Q: The target is a Peptidase S24/S26A/S26B/S26C domain-containing protein from Actinomycetes.

Target sequence: MVGRVFRTRVTGHHRGWRAVTVRGPSMSTALSDDDVVLARFGRSARPGDVVLVRWPARPDQLSVKRAVRPEGALWWVEGDNPFGSTDSRTLGPAEVVAVVTRRLWPRPRRL

Starting antibody Fv, numbered sequentially along each chain: VH: QITLKESGPTLVKPTQTLTLTCTFSGFSMSTEGAIVSWIRQPPGKALEWLALILSNGFTDNNPSLKSRLTVTKDTSKNQVVLTMTNMDPVDTATYYCARINDDDTFDYWGQGTLVTVSS VL: DIQMTQSPSSLSTSVGDRVTITCRASQGIDKLLAWYQQKPGKAPKLLIYEASNLQSGVASRFSGSGSGTDFTFTISSLQPEDVATYFCQQYLDDDLTFGQGTKLEIK

Predicted structure:
């Protein structure tokens, strides 16, 4: 686990703009499975932002959630779909790795 | 060493379509996270962001101009192409291509090319 | 979109003087503000990012501060080579916008 943290801190995915494909239903109806979004890696979150997070319990998996509040260096995050979201209500706070600002496909939309 | 250079016509008539090419070196659009953007500056006026293209080909355009703008890339040639339709004298400007870096700012710019739109 | 307003629009001062330029955003942008220098006939050059971080290779007489809506750019001691137009730029919103510029001249 330590090696992935150092690799993450060294690589370009710490910062910069990326297109990311949404998987799963947890952000319905704001985002759907297979939506492509613009993610700003390394950017600080604000309450209400759509964010990409890394879970301490699932360090190799990124999730798309909504930022609710900071909790120290981490964030309490929740999916917009309360029936289809595994989020901080189950997993505790998460590390925000990117802010998701816009859907790029199937139709452009601000988030 | 990262460089970018704009090429294309310097004079365009009203209603015509402008096509500009950005040729760059020192980075590749095959690298995940590569981003090239187009910006223009009318003489004596503020810079205006036009559009960007990500390494995977997805684009984002200035909403005030989005119906007029198309951005494409040719990764094998290290080129990004701006197409802008229905040119008007108010579109007279220096056109730049630039790279967006990992700090989300424009760290390398081309020299720019002045495009004059006139009868 | 987020409008960026600079003040003053032009400034004439002496070598060695402290120069202050301000930039105001129409809404909060946290610290996601950059400052650029543009000399006549040249492309802009990035000086400062994240409101206060000096870009690599930029002289230490340049500095920036602020967050939210109000930002300040400072040249601690003006040098002859600093004659240029200076622009702020916000990058909180993906619809990137620039200030109108401040033209700096030497008396």

A: All the structures and binding outcomes here are computed predictions, not measurements.

Q: What does heavy G33Y do in the first round?

A: It is predicted to be neutral, so the starting design remains the baseline, the best so far against which each edit is judged. The CDR-H1 glycine only grazes target W17 and R18, whereas tyrosine rests against them and hydrogen-bonds to the W17 backbone. Elsewhere, heavy L54 trades target W17 for A19, and light D93 loses its salt bridge to target R110, which may offset the gain.

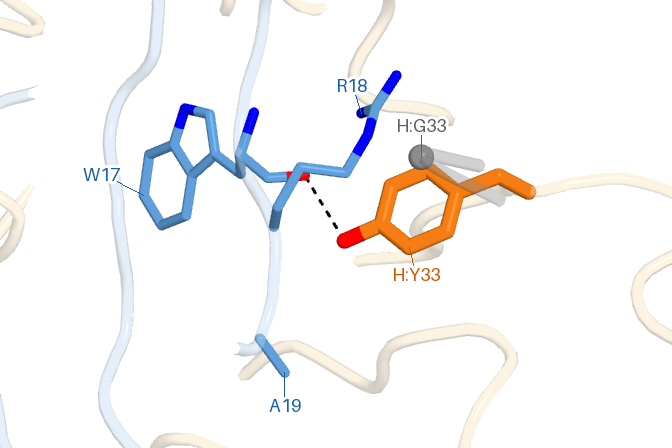
Heavy G33Y near target W17, R18 and A19, with the old side chain gray, the new one orange and target residues blue. Here and below, any dashes link polar atoms that lie close in one sampled model; only those that persist from model to model count as bonds in the text.

Q: And heavy D103Y, in CDR-H3?

A: The modelled interaction gets stronger, and this variant becomes the baseline. Aspartate forms a salt bridge with target R15; tyrosine lies against that arginine instead, and heavy L54 gains contact with target A19. Arginine offers a flat surface as well as a charge, which may suit an aromatic ring here.

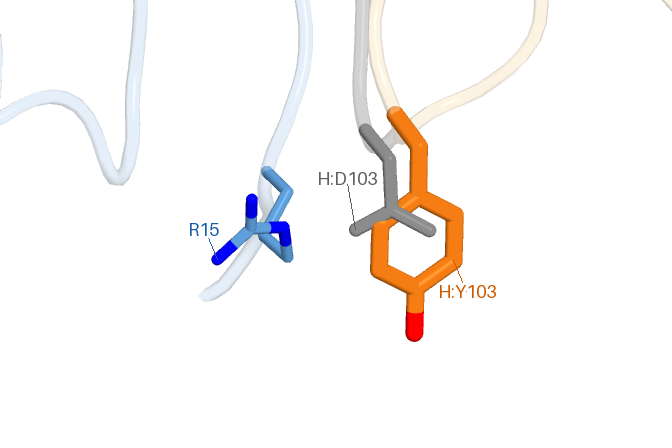
Heavy D103Y beside target R15.

Q: How does heavy L54Y fare?

A: It is predicted to weaken binding greatly and is dropped. The CDR-H2 leucine sits against target A19. The variant cannot be placed reliably on the target, so its contacts are unknown, though the ring may be too bulky for this spot.

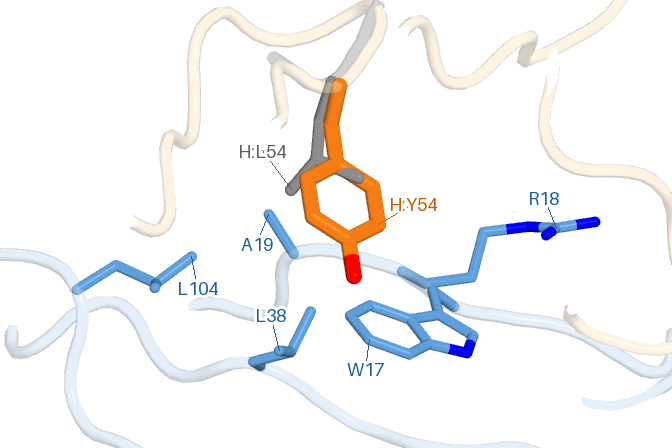
Heavy L54Y laid onto the earlier design's pose, near target W17, A19 and L38.

Q: What about light D94G, in CDR-L3?

A: That is computed to be highly unfavorable, and the baseline stands. Aspartate forms a salt bridge with target R40, hydrogen-bonds to T101 and nestles against W17 and T101. With glycine, no dependable pose emerges. Removing the side chain probably costs an anchor and may also loosen the loop.

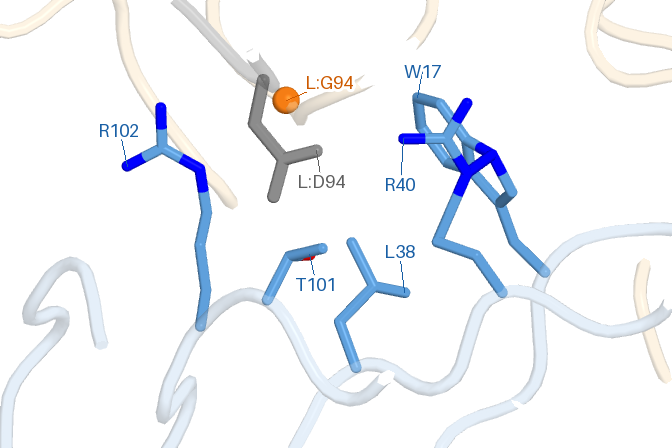
Light D94G with target W17, R40, T101 and R102.

Q: And next door, light D95V?

A: It is predicted to be deleterious, so aspartate stays. Its salt bridges to target R102 and R110 give way to a faint contact between valine and R110. The lost charge pairing is the likely cost.

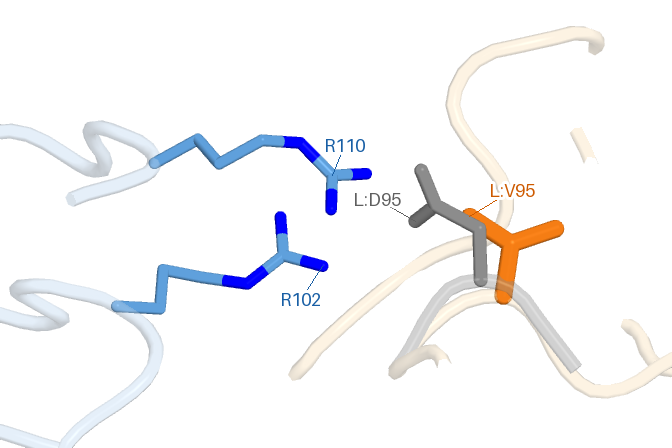
Light D95V near target R102 and R110.

Q: What happens with heavy F58I?

A: The modelled interaction gets weaker, and the edit is set aside. This CDR-H2 phenylalanine lies against target V36 and W105. Isoleucine keeps V36 but exchanges W105 for L104, while light L92 loses contact with target R46. A broad ring seems to cover these hydrophobic strand residues better than a branched chain.

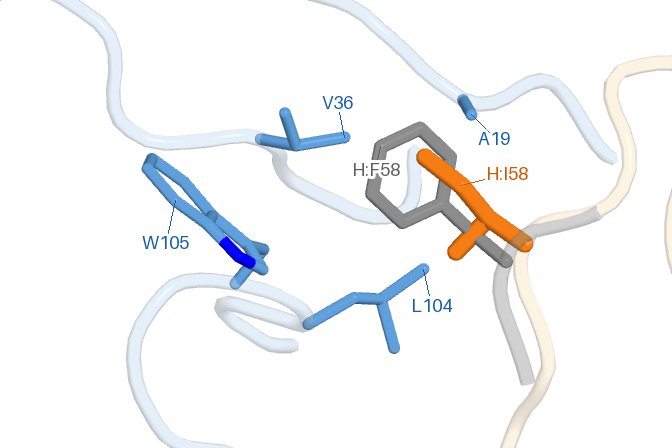
Heavy F58I with target V36, L104 and W105.

Q: What does light D95Q do?

A: It is computed to be unfavorable, leaving the baseline unchanged. Glutamine gives up the salt bridges to target R102 and R110 and only brushes R110. Target R46 also loses its salt bridge with light D30 and its contact with light L92. Polarity without charge appears insufficient in this baseline.

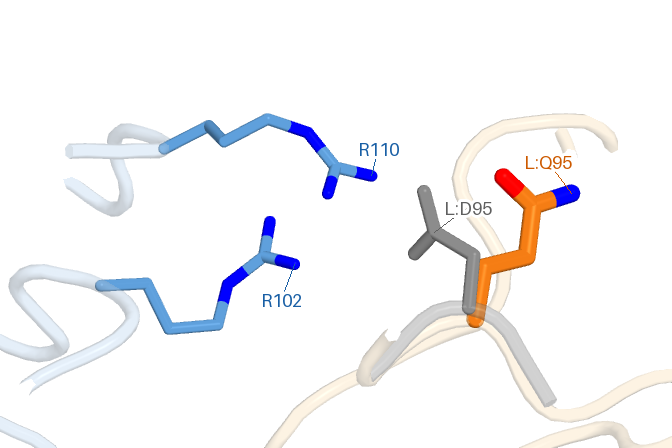
Light D95Q near target R102 and R110.

Q: How about heavy N56F, in CDR-H2?

A: This is predicted to be severely deleterious and is not kept. Asparagine hardly reaches target A19, and the phenylalanine variant has no trustworthy pose. So slight a contact does not explain the loss; crowding or an altered loop shape is possible.

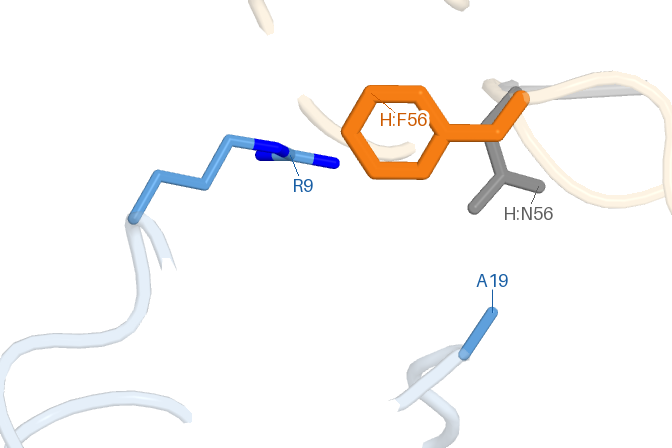
Heavy N56F near target R9 and A19.

Q: And heavy E32Y, in CDR-H1?

A: It is predicted to weaken binding, so glutamate remains. Glutamate touches and hydrogen-bonds to target T11, while tyrosine leans on target R18 instead. Heavy F58 gains target L104, but light D30 loses its salt bridge to target R46. The new packing apparently fails to repay the lost polar interactions.

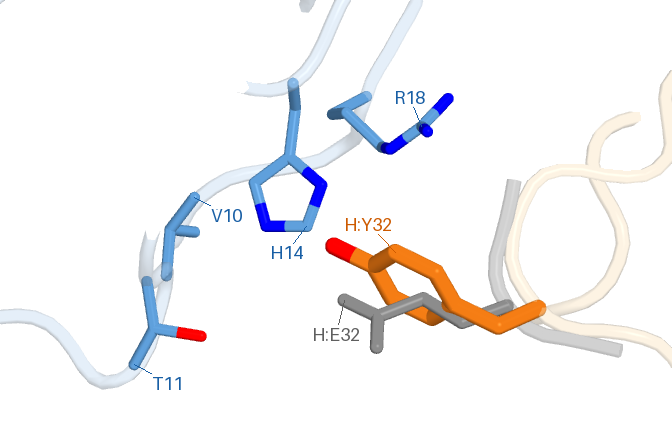
Heavy E32Y with target T11, H14 and R18.

Q: What comes of light L92D?

A: The modelled interaction gets much stronger, and the edit joins heavy D103Y in the baseline. The CDR-L3 leucine rests against target R43 and R46, with a backbone hydrogen bond to R43. Aspartate keeps that bond, adds a backbone hydrogen bond to target R40, and forms salt bridges with R43 and R46. A negative charge probably suits these loop arginines far better than a hydrocarbon does.

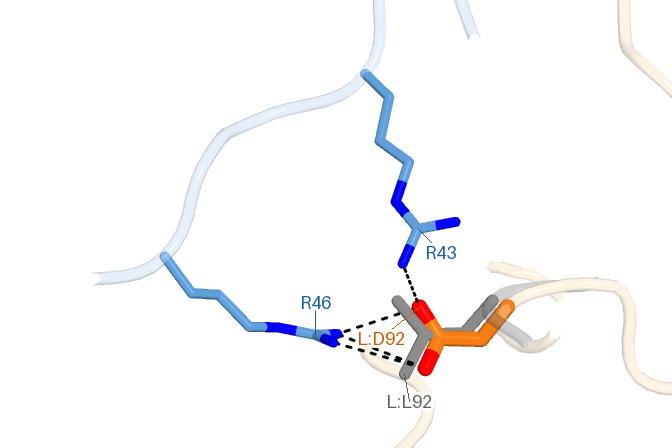
Light L92D beside target R43 and R46.

Q: What about heavy I35V?

A: It is predicted to be neutral and is not carried forward. The CDR-H1 isoleucine presses on target W17, which the shorter valine scarcely reaches. New contacts, of heavy E32 with target R18 and heavy L54 with target L38, may compensate.

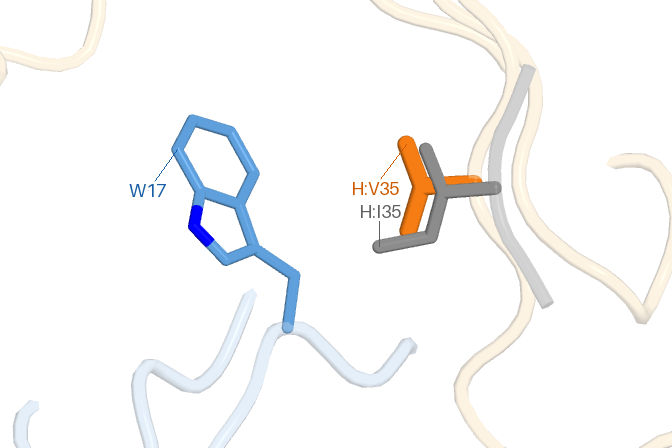
Heavy I35V beside target W17.

Q: How does heavy L54V turn out?

A: It is computed to be very unfavorable, so leucine stays. Leucine contacts target A19, while the valine variant cannot be positioned with confidence. Since the larger tyrosine and the smaller valine both fare badly, the site probably depends on leucine's particular shape and reach.

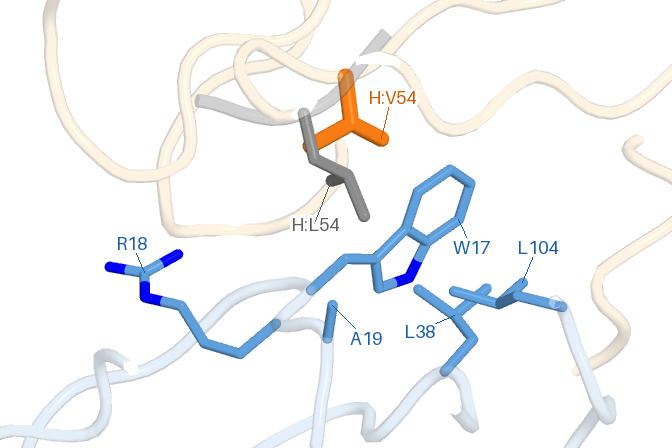
Heavy L54V with target W17, A19 and L38.

Q: And light Y91A, in CDR-L3?

A: Binding is predicted to weaken, and the baseline holds. Either residue makes a backbone hydrogen bond to target R40, so the contacts do not explain the difference. The ring might support the surrounding antibody loops.

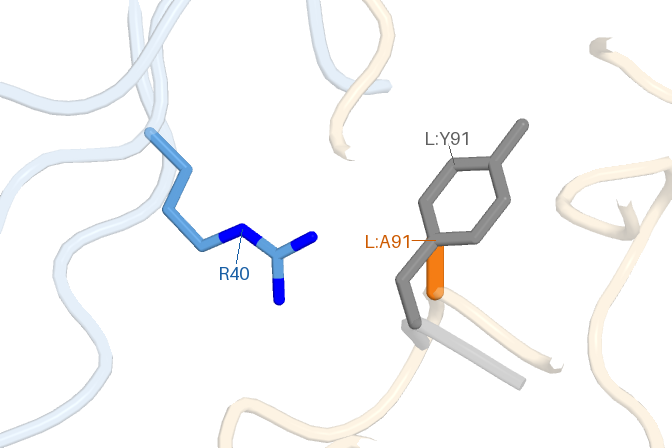
Light Y91A beside target R40.

Q: What is the effect of heavy F58N?

A: The modelled interaction gets far weaker, and phenylalanine is retained. In this baseline its ring covers target A19, V36 and W105, whereas asparagine meets only L104. Heavy L54 also loses target A19, although heavy E32 gains target R18. Together with the isoleucine result, this suggests that hydrophobic surface matters here and that a ring supplies it best.

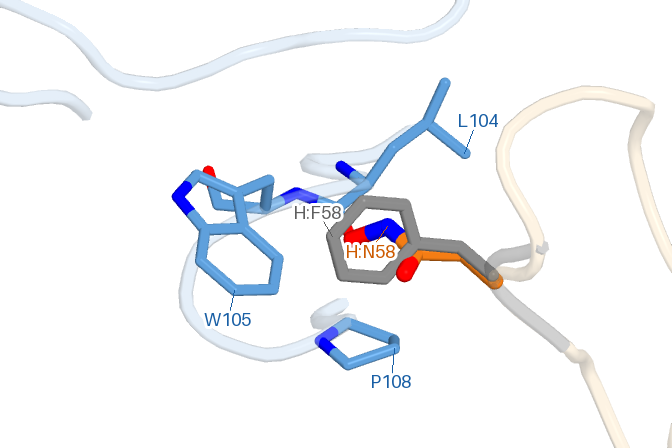
Heavy F58N, with the old binder laid onto the new pose, near target L104, W105 and P108.

Q: What about light L96Y?

A: It is predicted to be strongly deleterious and is discarded. The CDR-L3 leucine sits against target W17, and tyrosine yields no credible pose. Several binder side chains already surround that tryptophan, so there may be no room for a larger one.

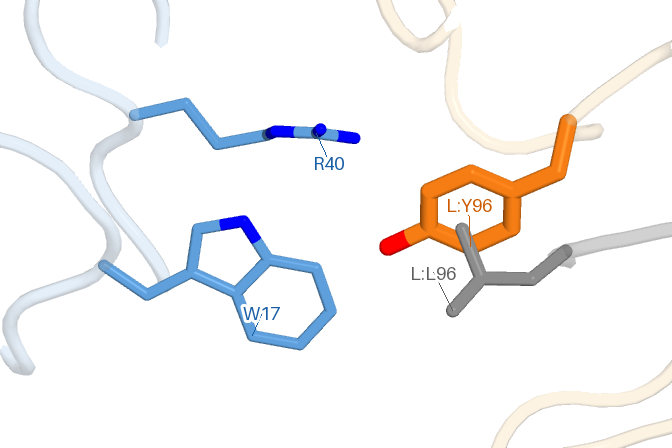
Light L96Y near target W17 and R40.

Q: And heavy D60V, in CDR-H2?

A: This is computed to be favorable and enters the baseline. Aspartate contacts target R102 and L104, with a salt bridge to R102; valine keeps only the packing against R102. Meanwhile heavy F58 picks up target L104, and light D94 settles against target R102. The charge may be dispensable because light-chain aspartates also pair with that arginine, and valine may let its neighbors fit more closely.

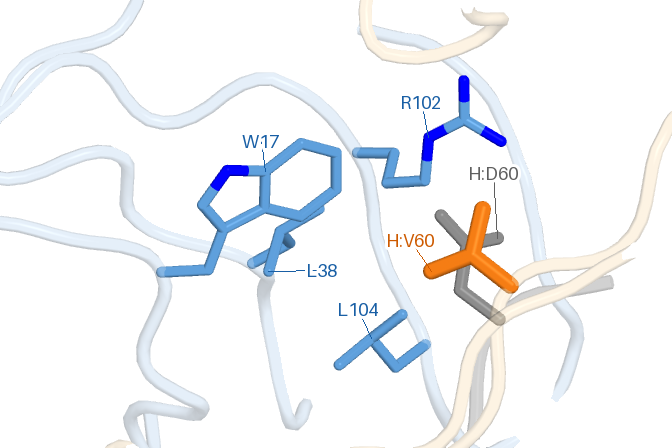
Heavy D60V with target W17, L38, R102 and L104.

Q: What does light D95V do on this baseline?

A: Here it is predicted to be neutral, and aspartate is kept. Valine again forfeits the salt bridges to target R102 and R110, now just skimming those residues. The earlier penalty therefore seems to depend on context. Light L92D and heavy D60V have both arrived since that round, so neither alone can be credited with the tolerance.

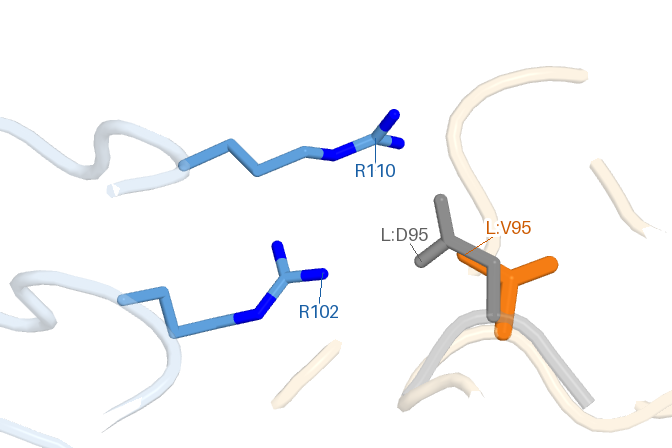
Light D95V beside target R102 and R110.

Q: Which design is best overall?

A: The one carrying heavy D60V/D103Y and light L92D, which together are predicted to strengthen binding greatly over the start, with a confidently modelled interface.

Its sequence: VH: QITLKESGPTLVKPTQTLTLTCTFSGFSMSTEGAIVSWIRQPPGKALEWLALILSNGFTVNNPSLKSRLTVTKDTSKNQVVLTMTNMDPVDTATYYCARINDYDTFDYWGQGTLVTVSS VL: DIQMTQSPSSLSTSVGDRVTITCRASQGIDKLLAWYQQKPGKAPKLLIYEASNLQSGVASRFSGSGSGTDFTFTISSLQPEDVATYFCQQYDDDDLTFGQGTKLEIK

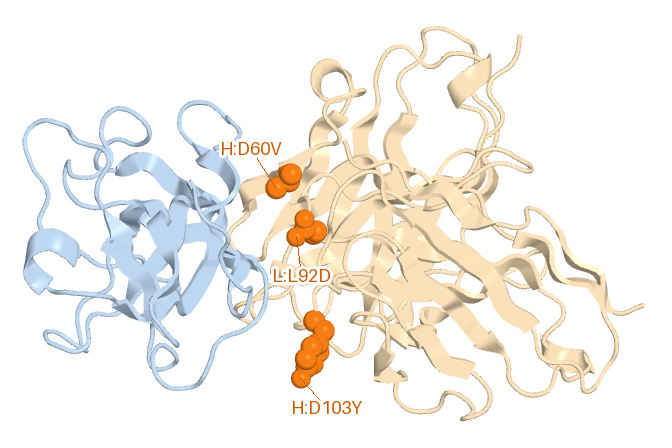
The whole final complex, with the target pale blue, the binder pale orange and side chains that differ from the start as orange spheres.

Q: What does this target want from a binder?

A: The predictions favor acidic side chains facing its many arginines, around a closely fitted hydrophobic center. Light D92 pairs with target R43 and R46, and light D94 with target R40 and R102. Heavy D104 also engages target R40 and W17, though no edit tests it. In the center, the predictions favor leucine at light 96 against target W17, leucine at heavy 54 against target A19, and phenylalanine at heavy 58 over target V36, L104 and W105.

Not every arginine contact calls for an acid: tyrosine at heavy 103 and valine at heavy 60 are computed to be favorable over aspartate, and the value of light D95 depends on context. The predictions argue against resizing heavy L54, putting large rings at heavy 32, heavy 56 or light 96, removing the rings of heavy F58 or light Y91, and stripping away the side chain of light D94.